# A minibinder for an alphaproteobacterial glutathione S-transferase family protein

The target was a glutathione S-transferase family protein from Alphaproteobacteria.

Target sequence: MGLTIYGTARSRTARVLWMAKELELAFEHVPLAMSDAALKQPAFLKINPAGRVPAIDDDGLAMSESLAINLYLARKYGDRASPSLAPASLEEEARIWQWSSWAMTDLEGPLTLVHLHRNFYPPDKRDPKAAESAEAQVQRPLGMLEAILASSPYLLGQRFTVADLNVAGVLSASRIAVIEMAAFPKIVDWTNRCHIRPAQLAARAIAR

Starting binder sequence: MSEDEIEKEELKEMVREQFEKFMDLMDRKGPDKNLQWQLRLMEENLDEIYEIVKDKEDKKKIDEMIEMVDIKLKKIRKE

Here is the predicted structure of the unmutated complex.
Amino acid sequence: MGLTIYGTARSRTARVLWMAKELELAFEHVPLAMSDAALKQPAFLKINPAGRVPAIDDDGLAMSESLAINLYLARKYGDRASPSLAPASLEEEARIWQWSSWAMTDLEGPLTLVHLHRNFYPPDKRDPKAAESAEAQVQRPLGMLEAILASSPYLLGQRFTVADLNVAGVLSASRIAVIEMAAFPKIVDWTNRCHIRPAQLAARAIAR
Amino acid sequence: MSEDEIEKEELKEMVREQFEKFMDLMDRKGPDKNLQWQLRLMEENLDEIYEIVKDKEDKKKIDEMIEMVDIKLKKIRKE
């Protein structure tokens, strides 16, 4: 059987490809575009009923949701990385769940709105007030993250974990670039350190 | 996901806008952290546009810009 990763590397699937590269996993990559008609076909809907990417099939286990997939991969395959990416304890694993859930709840949506309305949409489709409101919404979450990183090189302490991978995956260059980051120098430093990891660079190269 | 909210003519304008920004970035010189940052942003933007553009010539143009951005980024990191 083995691991299959569905989705173009030019999408949130990049988060899963990054994790797979950190674990040095062999995998089949099926680079379905987000608009691919195959996503609506019964064969794919059996893998992900939502009809979206990323999705995986790992030894018959079908999953979706990029950050959740990475938690699964860390638990099952984490000891393949050196140092290990497997959760070292229940407490560590709970913190990894907490960070991953927080990123999707507090960062993903607002950062996407700022990106769309300041950078991605054509100028006549941009709503500056929507972007301003969304940027205001992330100030408190980013302040909390900044404070944690002021006293720790990584989210859980001295080593890179899947919590860092998941949160830095949400804080991609296109998301950081569209907000004012002068108040968050530790986040800027930390995301750079995460984003230049060899595995991340290798995952980005898949699209090339 | 509904990508048809951006019309075909709007997509062509987005590609043109990115190309103008690309030309400006390619003309800039030196190991400037701001330039490196803008090149990384350009690369991610082009990836997103690539995924919603259907015109093959526009996709090819986007890929060519991405390749040149990647080359410039690698040079800056070595400097």
């Amino acid at each position: 059987m083995g691991l299959t990763i569905y989705g173009t590397a030019r999408s949130r699937t990049a988060r899963v490809l990054w994790m797979a590269k950190e674990l040095e996993l062999a995998f089949e990559h099926v680079p379905l575009a987000m608009s691919d008609a195959a996503l609506k076909q019964p064969a794919f809907l059996k893998i992900n009923p939502a009809g979206r990417v990323p999705a995986i099939d790992d030894d018959g286990l079908a999953m979706s949701e990029s950050l959740a997939i990475n938690l699964y991969l860390a638990r099952k395959y984490g000891d393949r990385a050196s140092p290990s990416l497997a959760p070292a304890s229940l407490e560590e694993e709970a913190r990894i769940w907490q960070w991953s859930s927080w990123a999707m709840t507090d960062l993903e949506g607002p950062l996407t709105l700022v990106h769309l309305h300041r950078n991605f949409y054509p100028p006549d489709k941009r709503d500056p007030k929507a972007a301003e409101s969304a940027e205001a919404q992330v100030q408190r979450p980013l302040g909390m993250l900044e404070a944690i990183l002021a006293s720790s090189p990584y989210l859980l302490g001295q080593r890179f974990t899947v919590a860092d991978l998941n949160v830095a995956g949400v804080l991609s260059a296109s998301r950081i670039a569209v907000i004012e980051m002068a108040a968050f120098p530790k986040i800027v430093d930390w995301t750079n350190r995460c984003h230049i990891r060899p595995a991340q660079l290798a995952a980005r190269a898949i699209a090339r | 996901m509904s990508e048809d909210e951006i019309e075909k003519e709007e997509l062509k304008e987005m590609v043109r806008e990115q190309f103008e920004k690309f030309m400006d970035l390619m003309d800039r010189k030196g190991p400037d952290k701001n330039l490196q940052w803008q090149l990384r942003l350009m690369e991610e933007n082009l990836d997103e546009i690539y995924e919603i553009v259907k015109d093959k010539e526009d996709k090819k143009k986007i890929d060519e810009m991405i390749e040149m951005v990647d080359i410039k980024l690698k040079k800056i990191r070595k400097e």

Nothing was measured: all structures and effects on binding are computer predictions.

## Helix 2 and the target's Ser172–Ser174 stretch

The first mutant was E3D + E44N. Binder Glu3 had no steady contact, while Glu44 hydrogen-bonded to target Ser172 and Ser174 and to the backbone of Ala173 and Ser174. Predicted binding was weaker than for the starting design, and the mutant could not be placed reliably. Shorter, uncharged asparagine may have missed those partners, though neither change was tested alone.

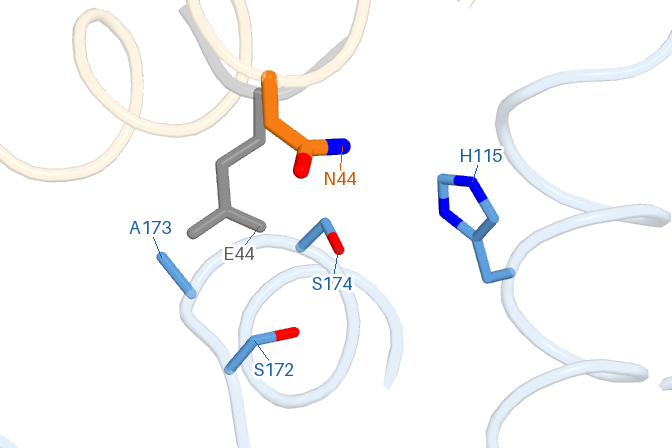
E44N near target His115 and Ser172–Ser174, with the old side chain gray, the new one orange and target residues blue. Each close-up shows one of several predicted models, with close polar atoms joined by dashes; the discussion ignores those that don't recur across predictions.

L41N + E48N replaced Leu41, which lay against target Ser174 and Ala177, and Glu48, which touched Phe120, hydrogen-bonded to His115 and paired with Arg175. The mutant was predicted to bind far worse, with no dependable pose. Losing either the hydrophobic packing or the salt bridge could explain this.

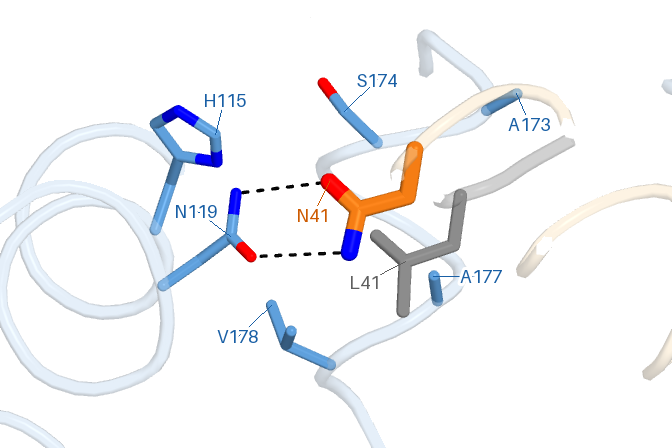
L41N among target Asn119, Ser174, Ala177 and Val178.

E44P + Y50F removed Glu44's hydrogen-bonding side chain and the hydroxyl of Tyr50, which rested on target Arg10. The pair was expected to hurt greatly, and no clear binding mode emerged. Proline cannot replace the carboxylate and probably also distorted helix 2.

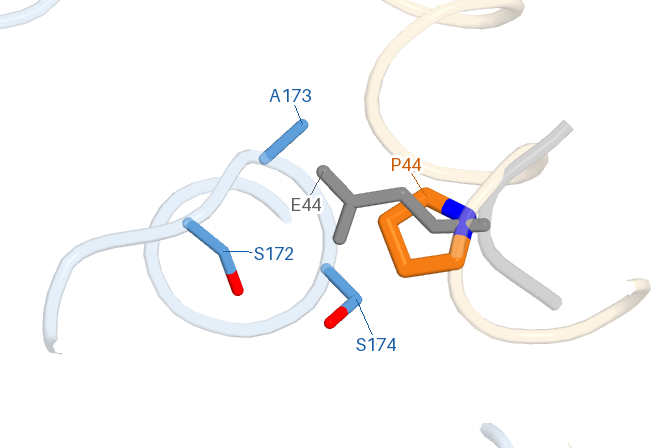
E44P beside target Ser172–Ser174, with the mutant laid onto the earlier pose.

In E5Y + E44S, the change at Glu44 came with one at Glu5, which only grazed target Lys125. Predicted binding was far weaker and the placement uncertain. Serine can form hydrogen bonds, but was probably too short to make glutamate's.

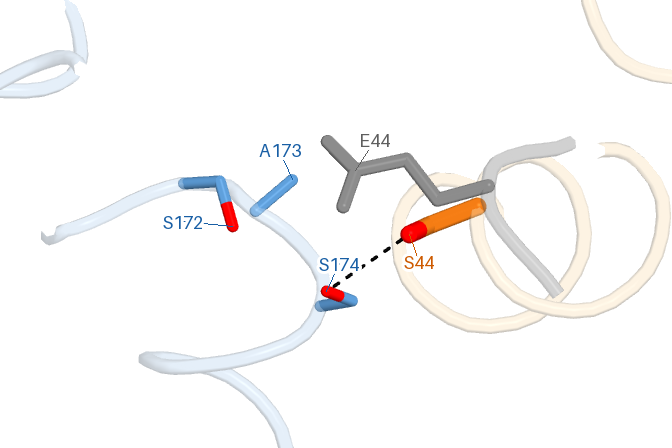
E44S facing target Ser172, Ala173 and Ser174.

E44F + I49Y put aromatic rings in place of Glu44 and of Ile49, which leaned on target Phe120. This mutant was predicted to bind far worse than the start and had no convincing pose. Phenylalanine offers the target's serines no hydrogen bonds, and tyrosine may have crowded Phe120.

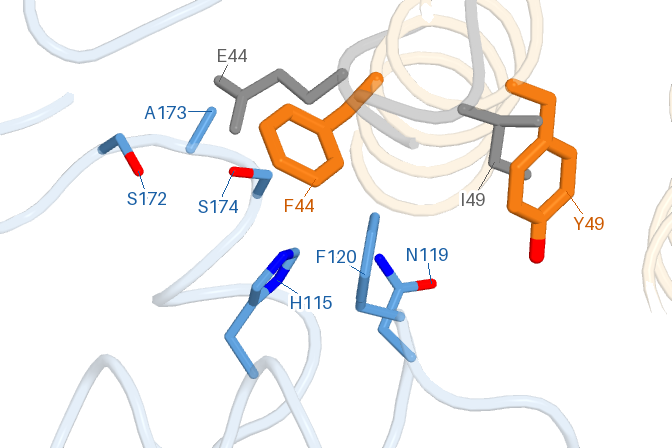
E44F + I49Y with target His115, Asn119, Phe120 and Ser172–Ser174.

## The target's Phe120 loop

M14I altered a helix 1 methionine that nestled against target Phe120 and Pro122. The change was expected to hurt, and it left the pose in doubt. Isoleucine is also hydrophobic, so the fit probably depended on methionine's length and flexibility.

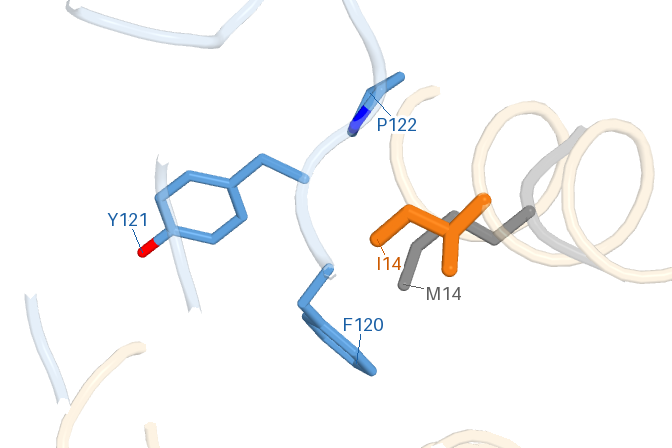
M14I next to target Phe120, Tyr121 and Pro122.

I6F changed Ile6, in the binder's N-terminal loop, which only brushed target Phe120 and Tyr121. The mutant was predicted to bind better and became the best design so far. Phe6 packed against both rings as well as Pro122 and Lys125, suggesting that its larger, flat side chain covered surface that isoleucine could not. Binder Asp4 also gained a hydrogen bond to target Tyr121, and binder Met1 reached target His115. Later mutants all carried I6F.

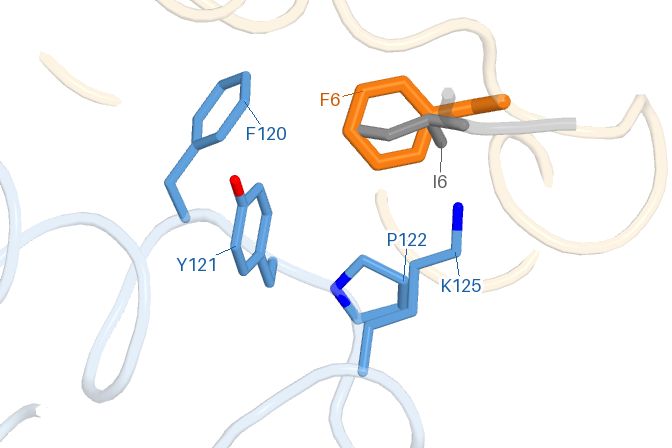
I6F with target Phe120, Tyr121, Pro122 and Lys125.

## The target's Arg10, Arg204 and Arg208

D47S replaced a helix 2 aspartate that formed salt bridges with target Arg10, Arg204 and Arg208. Predicted binding was far weaker than for the best design so far, with no reliable pose. Neutral serine presumably left this cluster of positive charge uncompensated.

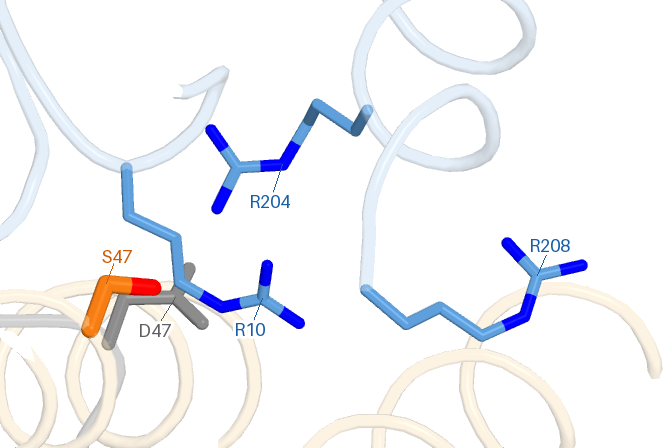
D47S among target Arg10, Arg204 and Arg208.

D47S + R77K combined that change with one at helix 3's Arg77, which skimmed target Ile196 and Leu201. It too was predicted to bind far worse and could not be placed with confidence. D47S alone had done as much, so little could be learned about Lys77.

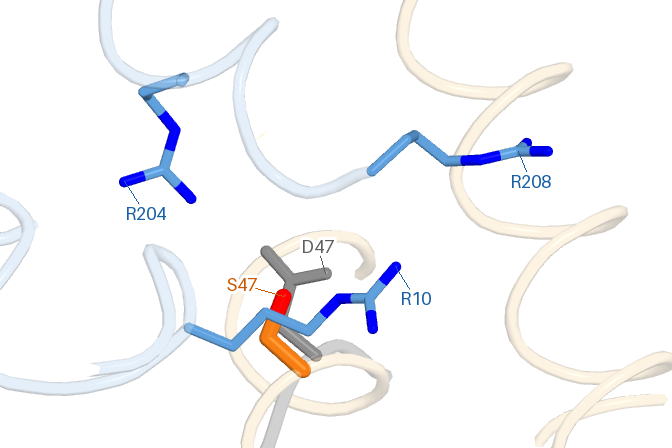
D47S, from D47S + R77K, with target Arg10, Arg204 and Arg208.

## Helix 1 and the target's Phe120–Pro123 stretch

M14G + E48N changed two binder residues that met target Phe120: Met14, which also touched Pro122, and Glu48, which bonded to His115 and Arg175. Together they were expected to hurt badly. Gly14 had no steady contact, Asn48 merely grazed target Arg10, and binder Phe6 left Phe120. The hold on that loop seemed to have loosened, through either change or both.

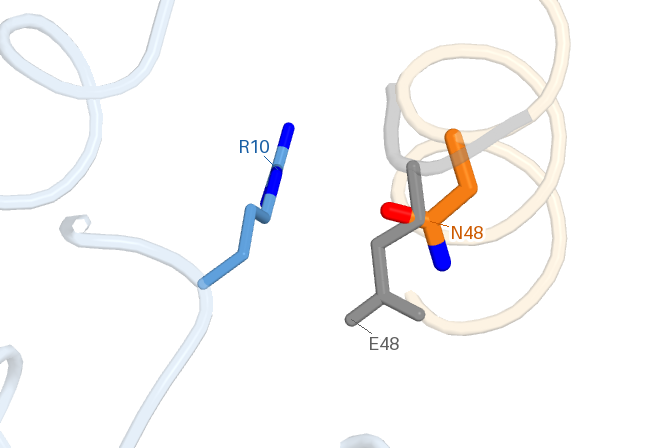
E48N near target Arg10, with the old binder laid onto the new pose.

E13K + M14E reversed the charge of Glu13, at the fringe of target Pro122 and Pro123, and put an acid in Met14's place against Phe120. Predicted binding was far weaker. The pose shifted, neither new residue kept a steady contact, and binder Phe6 again lost Phe120. A carboxylate was probably a poor match for that nonpolar surface.

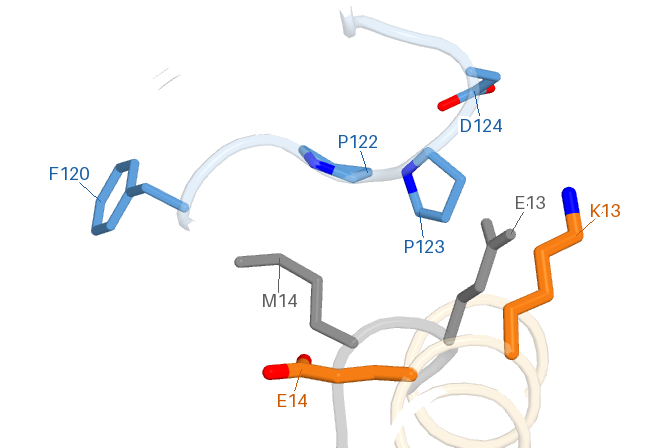
E13K + M14E beside target Phe120, Pro122, Pro123 and Asp124.

E13S changed only that fringe glutamate. Predicted binding was about the same, and the change was not kept. Ser13 made no steady contact, suggesting that Glu13's light touch on the prolines had contributed little.

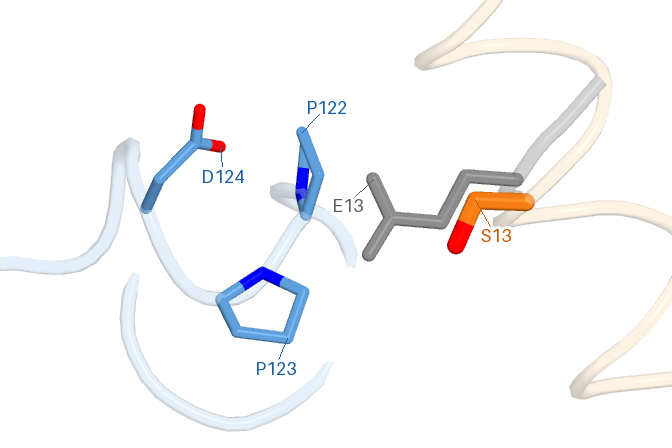
E13S near target Pro122, Pro123 and Asp124.

## Along helix 2 and at the N-terminus

D4N + E43N neutralized Asp4, hydrogen-bonded to target Tyr121, and Glu43, paired with target Arg204 and Arg208. The mutant was predicted to bind about as well as the best design so far, which stayed in place. Asn4 lost the hydrogen bond and Asn43 hardly reached the arginines. Those interactions appeared dispensable, perhaps because binder Asp47 could still serve the same arginines.

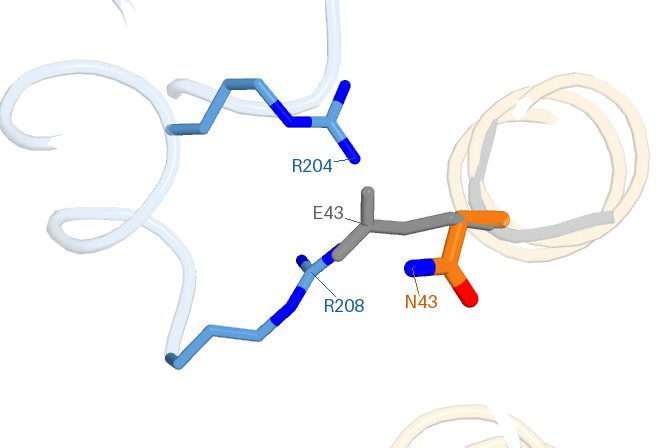
E43N with target Arg204 and Arg208.

R40N + E44Q replaced Arg40, hydrogen-bonded to target Asn192 and His195, and Glu44, which by now also paired with target Arg204. Predicted binding was far weaker. Asn40 packed only against Ala173. Gln44 kept its bonds to the serines but lost the salt bridge and the bond to Ala173's backbone. Charge may have mattered at position 44 as well as length, although R40N could share the blame.

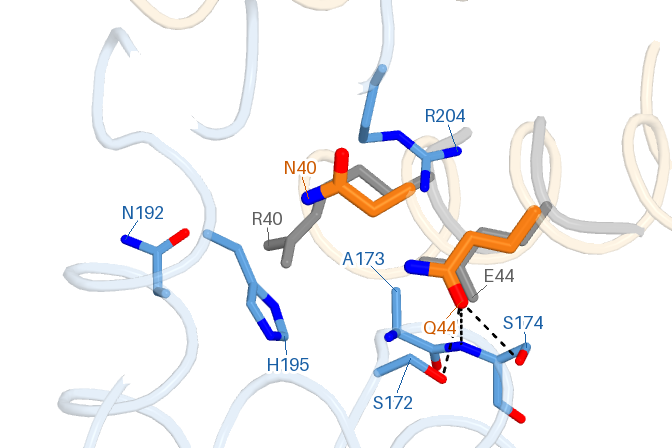
R40N + E44Q with target Ser172–Ser174, Asn192, His195 and Arg204.

E17N + E51F changed Glu17, salt-bridged to target Arg126, and Glu51, which hydrogen-bonded to target Thr8 and lay against Arg10. The pair was expected to hurt. Asn17 only brushed Pro123, while Phe51 touched Thr8, Ala33 and Arg208 and bonded to Ser35 through its backbone. Binder Arg40 lost Asn192 and His195. The new packing apparently did not make up for the lost polar contacts.

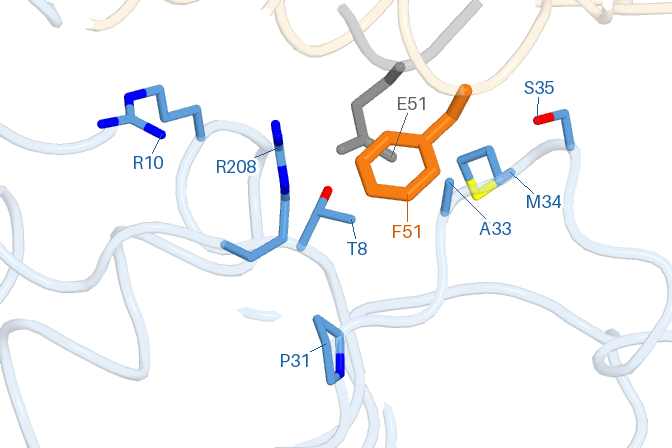
E51F among target Thr8, Arg10, Ala33, Ser35 and Arg208.

R40E reversed the charge of the arginine that reached target Asn192 and His195. The mutant was predicted to bind worse. Glu40 barely met Ala173, and although binder Gln36 picked up Asn192, the position seemed to need a long hydrogen-bond donor.

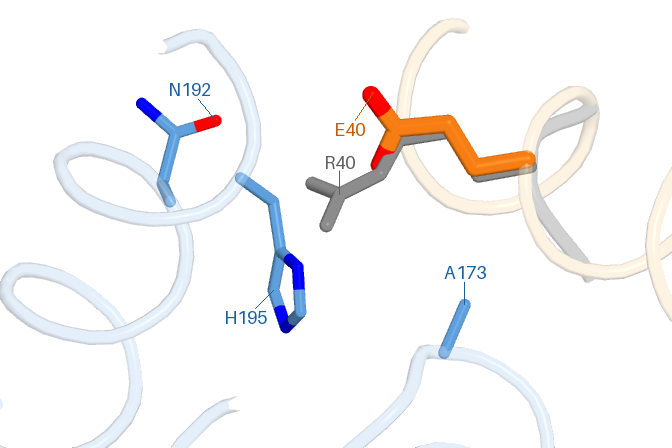
R40E with target Ala173, Asn192 and His195.

Y50M swapped the ring resting on target Arg10 for a flexible chain. Predicted binding was far weaker. Met50 still touched Arg10, but binder Asp63 lost its salt bridge to it. The ring may have held the arginine in position, though the contacts did not fully explain so large an effect.

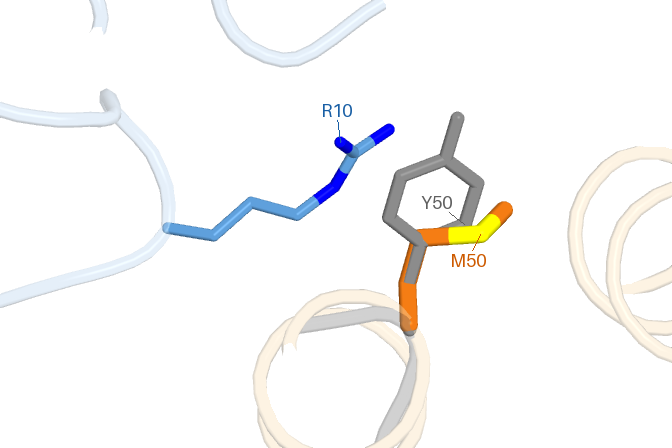
Y50M beside target Arg10.

M1H + N45T changed Met1, which lay against target Met34, His115 and Leu116, and Asn45, hydrogen-bonded to target Asn119. The mutant was predicted to bind far better, and both changes were kept. His1 only lightly touched Leu116 and Tyr121, Thr45 retained the hydrogen bond, and binder Leu41 gained packing against Asn119 and Val178. Threonine may have let helix 2 sit closer, but neither change was isolated and the contacts gave only a partial explanation.

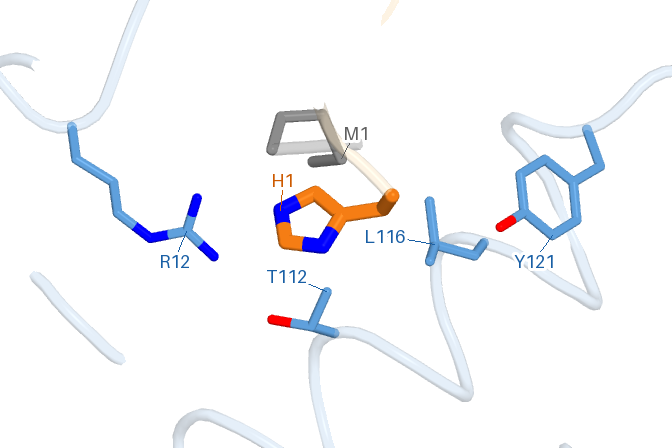
M1H near target Arg12, Thr112, Leu116 and Tyr121, with the old binder laid onto the new pose.

## What the target wants from a binder

The best design overall carried M1H + I6F + N45T. It was predicted to bind far better than the start, with a confidently modelled interface.

Final binder sequence: HSEDEFEKEELKEMVREQFEKFMDLMDRKGPDKNLQWQLRLMEETLDEIYEIVKDKEDKKKIDEMIEMVDIKLKKIRKE

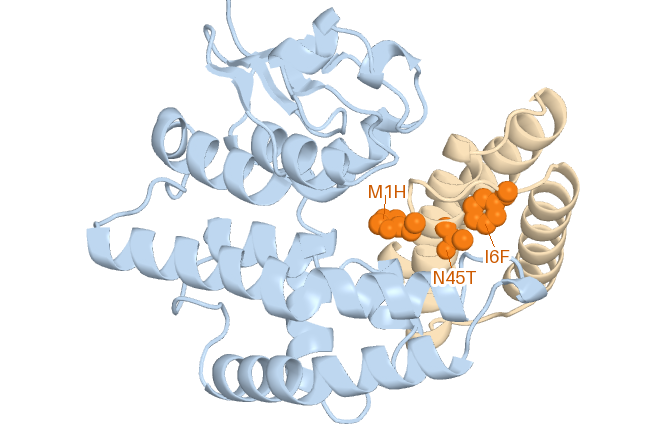
The final complex, with the target pale blue, the binder pale orange and side chains that differ from the start as orange spheres.

The predictions favored an acidic helix 2. Binder Asp47, facing target Arg10, Arg204 and Arg208, had the most direct support. Glu44 against Ser172–Ser174 and Glu48 against His115 and Arg175 also looked important, though they were only changed in pairs. Around these acids, the predictions favored an aromatic Tyr50 on target Arg10 and a long donor, Arg40, toward His195. Leu41 packed near Ala177 and Val178, and Thr45 bonded to Asn119.

On the target's Phe120–Pro122 loop, the predictions favored well-fitted hydrophobic side chains: a ring at binder position 6 and flexible methionine at 14. Positions 4, 13 and 43 tolerated the neutral polar replacements tried. The results argued against shortening or neutralizing the acids at 44, 47 and 48, putting an acid at 40, losing the ring at 50, or placing a branched, tiny or charged residue at 14.